# An antibody Fv against an Imm33 domain protein

The target was the immunity protein Imm33 domain-containing protein of uncultured Capnocytophaga sp.

Target sequence: MTNSICEAFHSAYVPIEENAPVICIGSLSEAPIYGSKITDWDENGEEFSIWYLTFGEEVAEETPEEVLTVTELLQQRPILSDFLHLEADFCFIIEADGSYDVFKDS

Starting heavy chain (HC) and light chain (LC), each numbered sequentially: VH: QVKLVQSGAEVKKPGASVKVSCKASGYTIISSYTAWVRQAPGQGLEWIGEILPLLDIANYAQKFQGRATMTADTSTSTVYMELSSLRSEDTAVYYCARWRFDRRSLRVWGQGTTVTVSS VL: DIQMTQSPSSLSASVGDRVTITCQASQDISKHLNWYQQKPGKAPKLLIYYASTLQSGVPSRFSGSGSGTDYTFTISSLQPEDIATYYCQQTDKRPYTFGGGTKVEIK

The predicted pose of the binder on its target:
Amino acid sequence: MTNSICEAFHSAYVPIEENAPVICIGSLSEAPIYGSKITDWDENGEEFSIWYLTFGEEVAEETPEEVLTVTELLQQRPILSDFLHLEADFCFIIEADGSYDVFKDS
Amino acid sequence: QVKLVQSGAEVKKPGASVKVSCKASGYTIISSYTAWVRQAPGQGLEWIGEILPLLDIANYAQKFQGRATMTADTSTSTVYMELSSLRSEDTAVYYCARWRFDRRSLRVWGQGTTVTVSS
Amino acid sequence: DIQMTQSPSSLSASVGDRVTITCQASQDISKHLNWYQQKPGKAPKLLIYYASTLQSGVPSRFSGSGSGTDYTFTISSLQPEDIATYYCQQTDKRPYTFGGGTKVEIK
Repeated sequence: MTNSICEAFHSAYVPIEENAPVICIGSLSEAPIYGSKITDWDENGEEFSIWYLTFGEEVAEETPEEVLTVTELLQQRPILSDFLHLEADFCFIIEADGSYDVFKDS
Repeated sequence: QVKLVQSGAEVKKPGASVKVSCKASGYTIISSYTAWVRQAPGQGLEWIGEILPLLDIANYAQKFQGRATMTADTSTSTVYMELSSLRSEDTAVYYCARWRFDRRSLRVWGQGTTVTVSS
Repeated sequence: DIQMTQSPSSLSASVGDRVTITCQASQDISKHLNWYQQKPGKAPKLLIYYASTLQSGVPSRFSGSGSGTDYTFTISSLQPEDIATYYCQQTDKRPYTFGGGTKVEIK
């Protein structure tokens, strides 16, 4: 399975569960949206990953955080549906006007 | 106001255990890593490990595997670090700090907890 | 584990001098390198992250640079309040190790 973002930026398509947690920092209505994925390993050596999304230009220590499921997040910001299937090491930015970029962070 | 407040100083004998608490205010500890760093008298900083309560994940430096245990109580916004089988070289100030992956840094630090292990 | 070699271990300089501290990582850390300031009896304070990005509220006389394995921290004009020990920390791969520290004093 693939989508236009994964094809355009040469990412494999990674399935994501509807109930997977996403860590959201800032107000979901703000732009730009920065996305990056943490990859880590559990005690059994199984790989897992979780998306961190920041909303808005200014992110401070007191900026509110909340955990949403993928379903909850996409109900509020459906543009993200094309980006959450990127594989590890990919990051994205989505600007207020809908323009975007995708890149690998080494 | 985001801050971390740690429990008070401890004096222990070799072979005992110590459990240091780190209470957060101004943010939820569920979605942040809390790191632990120690500093022996006159020495540098040493990373012990971190915990992410959301995924029930704790990572420890190899030196502390088997002796350090990190836990969280999200209902009281408190993280704990327990160090067992104490030795005199475990004498140090123990800091908790908030780690945020979006900037890969330790920005908010607790005030430190002095643990003295004396024979 | 990634070893961080920080130098010098101590230095003395006059007010107004340019101060340079270096850290070398045992492998490429892709600019995942922070600089902290610690004053006696206090917790460390973040000054610079991602090798060169200045933390909000930190004076512009502090700067960082570098890539790969070699990183540099600079105080362009040393002030009396800059007396402290400075630490680098790599945050590329766990455990997130620190350099040995550099104690900065005023002559």

All structures and binding effects were computed with a model, not measured.

## CDR-H3 and the target's strands

The first variant, HC p.Phe101Leu, replaced a CDR-H3 ring that rested against target Ile38 and Tyr52. It was predicted to be a far better binder than the starting design and became the parent. Leucine kept both contacts and also reached target Asp40, so the smaller side chain perhaps fitted these particular surroundings more easily.

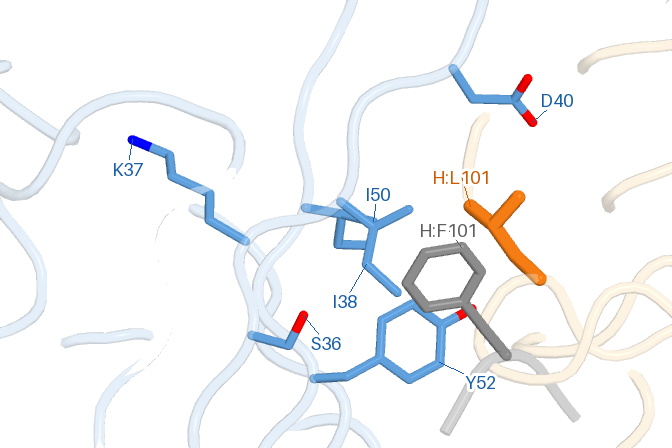
HC p.Phe101Leu is shown near target Ile38, Asp40 and Tyr52, with the old side chain gray, the new orange and target residues blue. Only one of the repeated predictions is pictured each time, with dashes for its possible hydrogen bonds; the discussion ignores those that don't recur across predictions.

In HC p.Leu52Phe + p.Ile57Val + p.Trp99Arg, only the outgoing isoleucine, in CDR-H2, had steady partners: target Asp42 and Phe48. The mutant was expected to bind more avidly and became the parent. Valine kept those partners, phenylalanine met target Phe48 and Ile50, and arginine formed a salt bridge with target Asp40. Added hydrophobic packing and charge pairing plausibly helped, though no mutation could be credited alone.

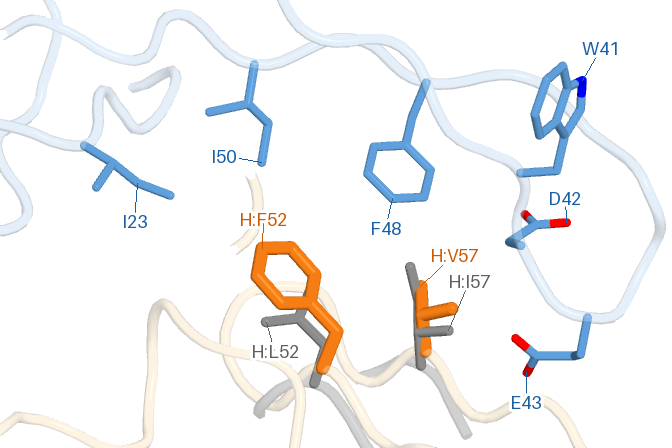
HC p.Leu52Phe + p.Ile57Val is shown with target Asp42, Phe48 and Ile50.

Next came HC p.Ala58Arg + p.Asp102Ser + p.Arg107Ile. The alanine had grazed target Glu43, the aspartate had leaned on target Tyr52, and the arginine had paired with target Glu61 and Glu62. Predicted affinity stood below that of the parent, which was kept. Serine still touched target Tyr52 and HC Arg58 made a backbone hydrogen bond to target Glu43, but isoleucine lost both salt bridges, possibly the greater effect.

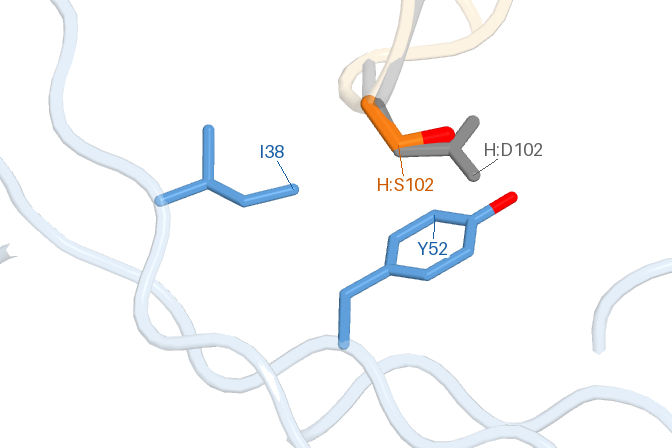
HC p.Asp102Ser is shown with target Ile38 and Tyr52.

HC p.Phe52Asn + p.Asp102Phe changed the ring against target Phe48 and Ile50 and the aspartate beside target Tyr52. With this pair, the binder was expected to bind far less avidly, and neither mutation was retained. No reliable pose emerged, so contacts could not explain the result, although a polar amide seemed ill suited to that hydrophobic patch.

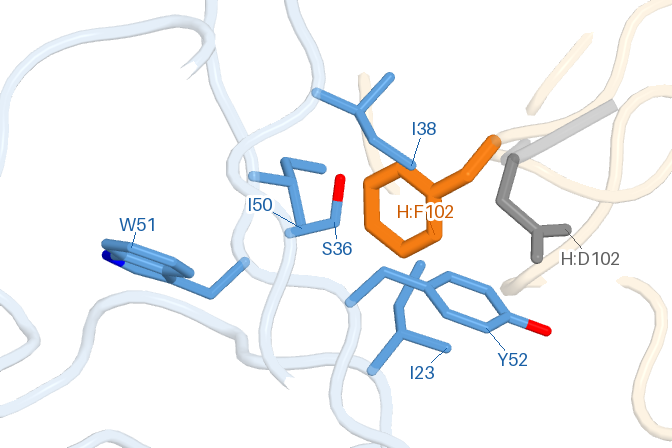
HC p.Asp102Phe is laid onto the parent's pose near target Ile38, Ile50 and Tyr52.

## The acidic loop and the hydrophobic patch

HC p.Gly26Leu + p.Thr28Leu + p.Arg107Tyr altered residues facing the target's acidic loop, where glycine had brushed Glu62 and Pro64, threonine had touched Glu65, and arginine had bridged to Glu61 and Glu62. Modelled as a much poorer binder, the variant was dropped. HC Leu26 and Tyr107 only skimmed the loop, HC Leu28 had no steady partner, and HC Ser31 lost its hydrogen bond to target Glu65. A new bond from LC Tyr49 to target Glu61 apparently could not offset the lost polar contacts.

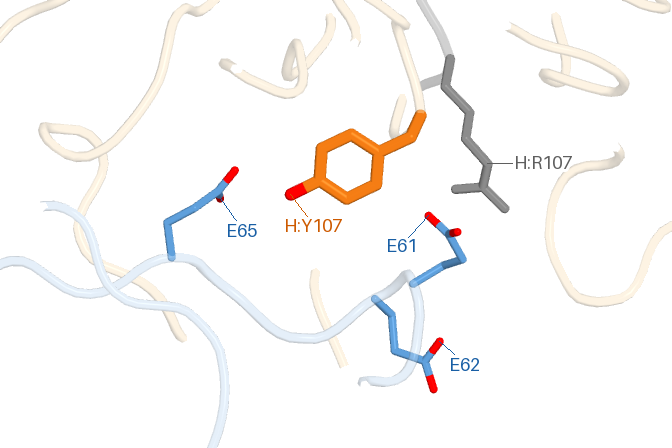
HC p.Arg107Tyr is shown with target Glu61, Glu62 and Glu65.

HC p.Leu54Asn replaced a CDR-H2 leucine lying on target Pro21 and Ile23. The mutant was predicted to bind far less avidly and was set aside. Asparagine kept only the proline contact, while HC Thr28 and LC Gln55 lost their contacts with the acidic loop. Because leucine and asparagine are similar in size, polarity on a nonpolar surface was the likely cost.

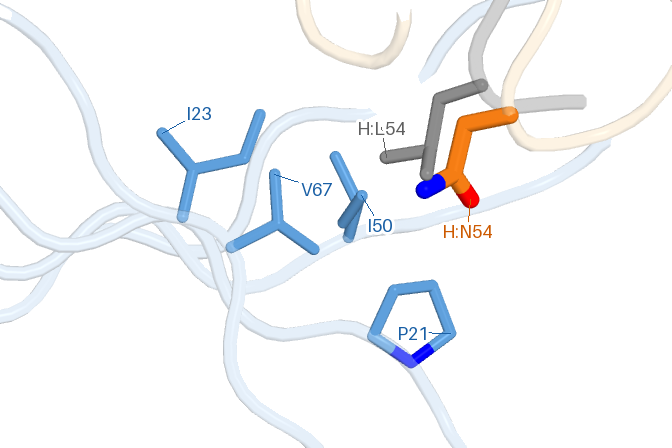
HC p.Leu54Asn is shown with target Pro21 and Ile23.

Before HC p.Phe52Ala + p.Pro53Ala + p.Leu101Phe, the phenylalanine had covered target Phe48 and Ile50, the proline had lacked a steady partner, and the leucine had sat among target Ile23, Ile38, Ile50 and Tyr52. Computed affinity stood far below the parent's, so the parent remained. Neither alanine engaged the target, and HC Phe101 missed target Ile38. Lost packing or a more flexible CDR-H2 could have been responsible.

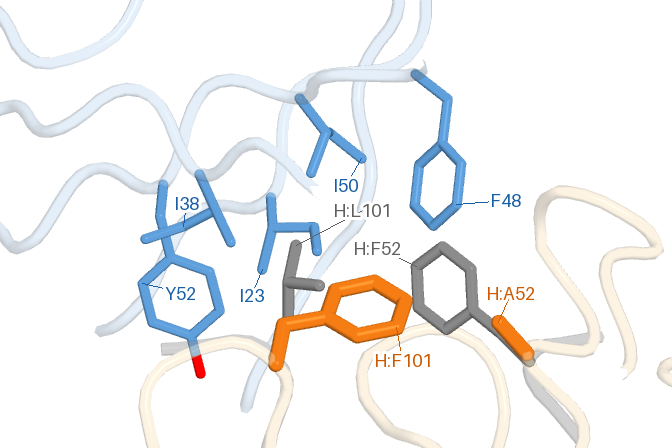
HC p.Phe52Ala + p.Leu101Phe is shown with target Ile38, Phe48, Ile50 and Tyr52.

HC p.Arg100Trp + p.Leu101Tyr + p.Asp102Tyr put consecutive aromatics into CDR-H3. The arginine had hydrogen-bonded to target Tyr52 and the target Glu61 backbone, the leucine had occupied the hydrophobic patch, and the aspartate had touched target Tyr52. With these mutations, the binder was predicted to bind far less avidly, and they were discarded. The pose was too uncertain for contacts to explain why; crowding and lost hydrogen bonds were possibilities.

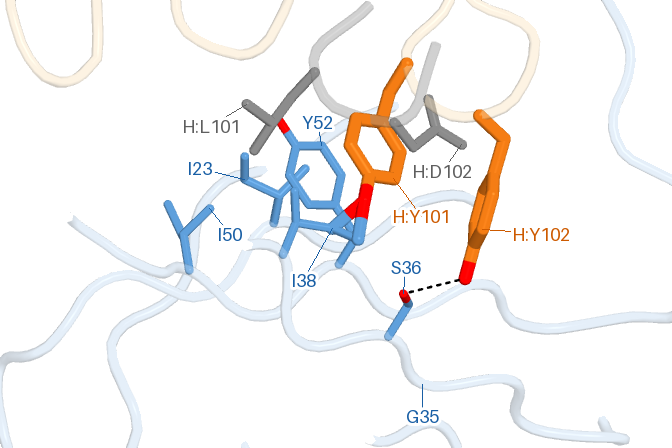
HC p.Leu101Tyr + p.Asp102Tyr is laid onto the parent's pose near target Ile38, Ile50 and Tyr52.

HC p.Leu101Phe + LC p.Gln55Asp changed that same leucine and a CDR-L2 glutamine hydrogen-bonded to target Glu61. The variant was predicted to be a better binder and became the parent. The restored ring kept the leucine's partners and added target Phe48. The aspartate had no steady contact, and target Glu61 exchanged its salt bridge with HC Arg107 for one with HC Arg100. Since leucine had earlier been favored, the preference at HC 101 may have depended on neighbors such as HC Phe52, or the LC mutation may have supplied the gain.

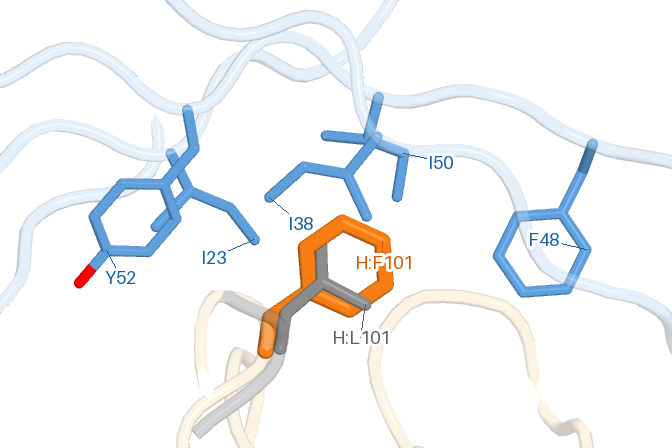
HC p.Leu101Phe is shown with target Ile23, Ile38, Phe48, Ile50 and Tyr52.

## Around the hydrophobic patch

HC p.Ser31Tyr + p.Asp102Met replaced a CDR-H1 serine that touched target Ile23 and hydrogen-bonded to target Glu65, and an aspartate lying on target Tyr52 near that same glutamate. The mutant was expected to bind much less avidly and was not kept. Without a dependable pose the cause stayed unclear, though tyrosine's bulk may have outweighed any relief of charge repulsion.

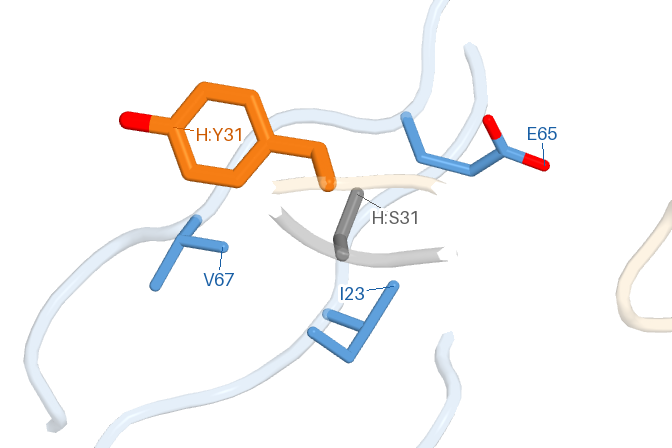
HC p.Ser31Tyr is shown with target Ile23, Glu65 and Val67.

HC p.Leu55Met exchanged a CDR-H2 leucine nestled against target Phe48 and Ile50. Predicted affinity stood about level with that of the parent, which was retained. Methionine touched the same residues, suggesting that either medium-sized hydrophobic side chain could serve.

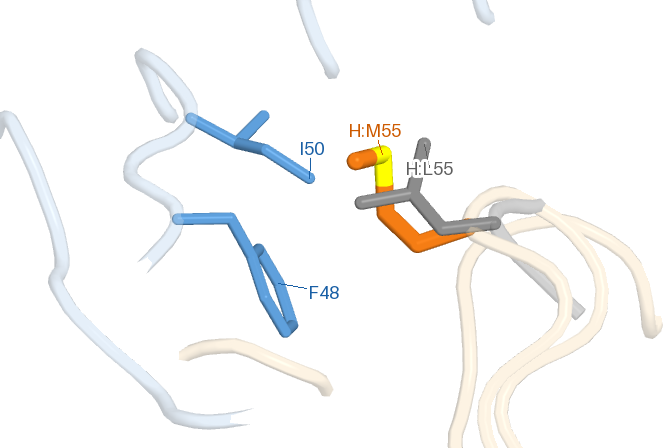
HC p.Leu55Met is shown with target Phe48 and Ile50.

HC p.Gly26Arg + p.Ser31Pro + p.Arg103Leu changed the glycine skirting the acidic loop, the serine bonded to target Glu65, and an arginine paired with target Glu61. With these, the binder was expected to bind less avidly, and the parent stayed. HC Arg26 only grazed target Pro64, and leucine made no steady contact. Proline packed against target Ile23, Glu65 and Val67 but could not donate a hydrogen bond, and LC Asp55 now lay near target Glu61. Poorer polar and charge matching probably contributed.

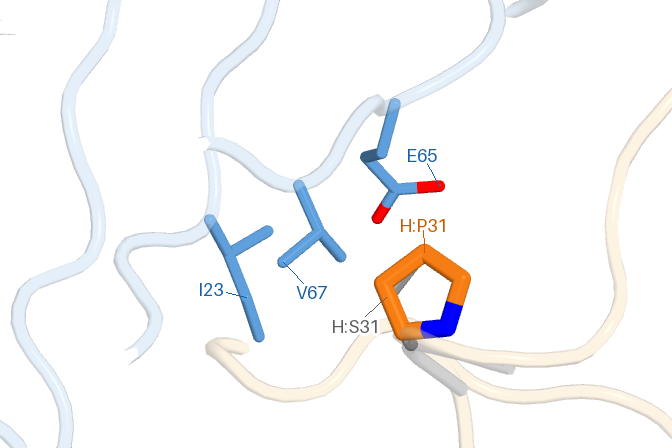
HC p.Ser31Pro is shown with target Ile23, Glu65 and Val67.

HC p.Val57Thr introduced a hydroxyl where valine had touched target Asp42 and Phe48. The variant was modelled as roughly on par with the parent and was not adopted. Threonine lost target Phe48 but hydrogen-bonded to the backbone of target Glu43, apparently an even trade at this partly polar edge.

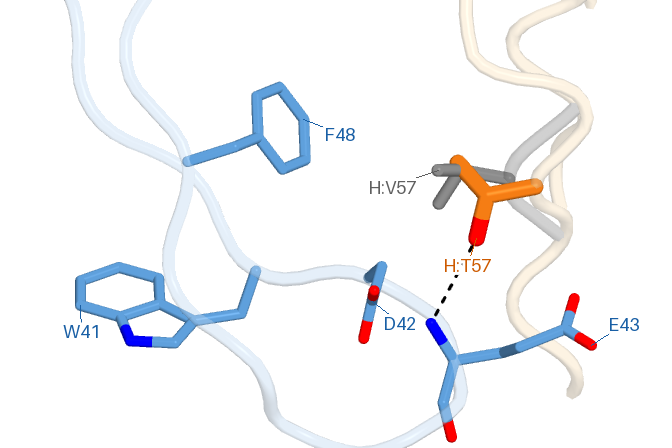
HC p.Val57Thr is shown with target Asp42, Glu43 and Phe48.

In HC p.Asn59Lys + p.Arg100Val + p.Phe101Ile, the asparagine had lightly touched target Trp41, Asp42 and Glu43, the arginine had held target Tyr52 and Glu61, and the ring had spanned the hydrophobic patch. Computed affinity stood far below the parent's, and the variant was dropped. Lysine bonded to the backbones of target Trp41 and Asp42, but valine merely touched target Tyr52, and isoleucine missed target Phe48 and Ile50. The central losses likely outweighed the peripheral gains.

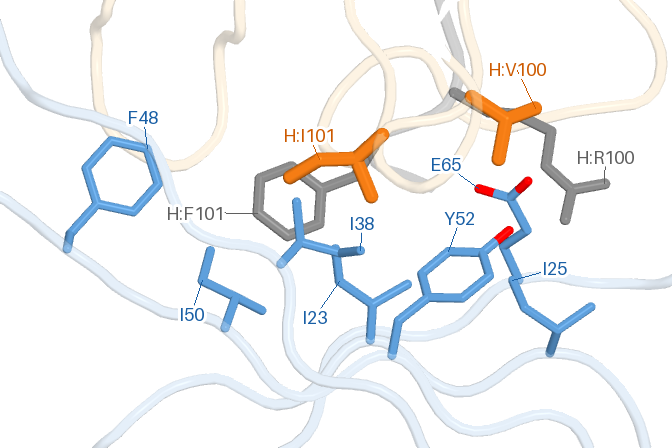
HC p.Arg100Val + p.Phe101Ile is shown with target Ile23, Phe48, Ile50 and Tyr52.

HC p.Leu54Trp + p.Val57Trp enlarged the leucine on target Pro21 and Ile23 and the valine on target Asp42 and Phe48. The mutant was predicted to bind far less avidly and was discarded. HC Trp54 traded target Ile23 for Val67, and HC Trp57 traded target Phe48 for Glu43. The rings were perhaps too large to let CDR-H2 settle onto the patch.

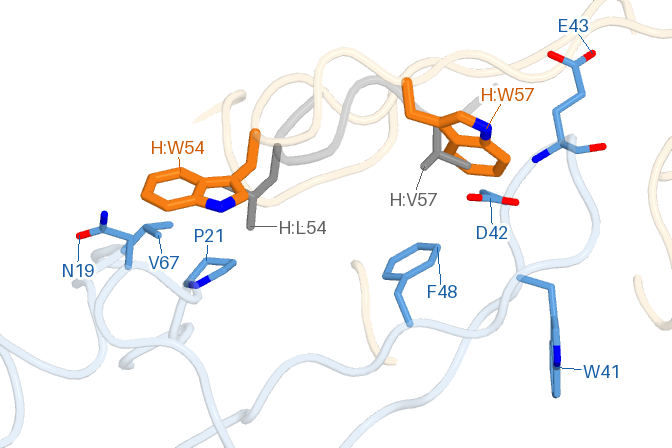
HC p.Leu54Trp + p.Val57Trp is shown with target Pro21, Asp42, Glu43 and Val67.

HC p.Tyr33Phe removed a CDR-H1 hydroxyl where tyrosine had hydrogen-bonded to target Asp40. With it gone, the binder was expected to bind much as before, and the parent was kept. Phenylalanine scarcely reached target Asp40, and HC Arg99 lost its salt bridge there. The contacts did not explain why these losses cost so little.

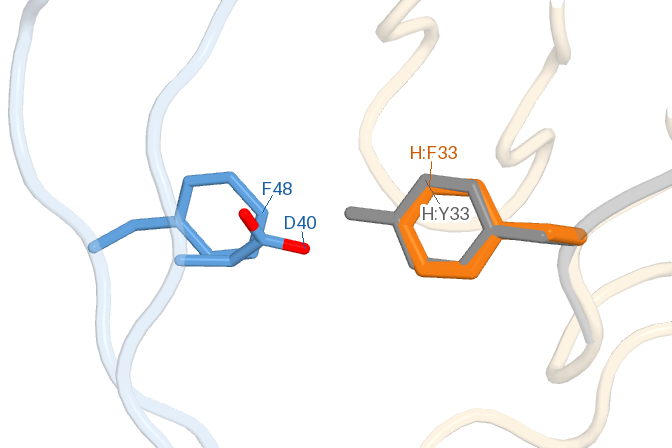
HC p.Tyr33Phe is shown with target Asp40 and Phe48.

## The whole interface

The best design carried HC p.Leu52Phe + p.Ile57Val + p.Trp99Arg and LC p.Gln55Asp, with HC 101 back at its original phenylalanine. It was predicted to bind far better than the starting design.

Final sequences: VH: QVKLVQSGAEVKKPGASVKVSCKASGYTIISSYTAWVRQAPGQGLEWIGEIFPLLDVANYAQKFQGRATMTADTSTSTVYMELSSLRSEDTAVYYCARRRFDRRSLRVWGQGTTVTVSS VL: DIQMTQSPSSLSASVGDRVTITCQASQDISKHLNWYQQKPGKAPKLLIYYASTLDSGVPSRFSGSGSGTDYTFTISSLQPEDIATYYCQQTDKRPYTFGGGTKVEIK

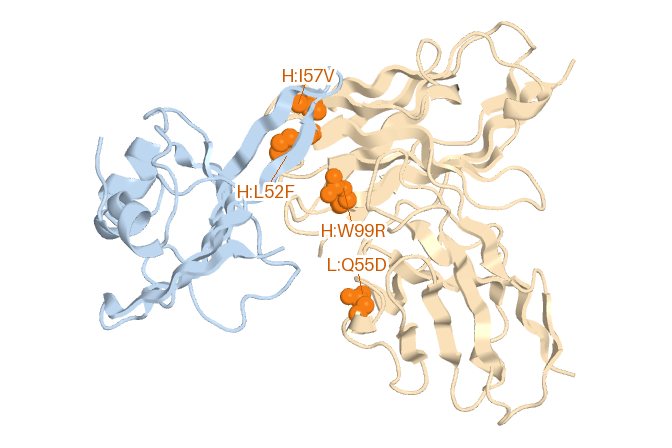
The final complex is shown with the target pale blue, the binder pale orange and side chains that differ from the start as orange spheres.

The predictions favored a fitted hydrophobic center over target Pro21, Ile23, Ile38, Phe48, Ile50 and Tyr52. That meant phenylalanine at HC 52, leucine at HC 54, leucine or methionine at HC 55, and phenylalanine or leucine at HC 101, depending on context. At the edge, HC 57 accepted compact valine or threonine.

Around that center, they favored arginines at HC 98, 100, 103 and 107 facing the target's acidic loop, and a small hydrogen-bond donor at HC 31. HC Tyr33, HC Arg99 and LC Arg94 met target Asp40, although the first two contacts appeared dispensable.

The predictions disfavored asparagine at HC 54, the clearest single-mutation loss. They also disfavored combinations that shrank HC 52, crowded the interface with bulky aromatics, or removed arginines facing the acidic loop.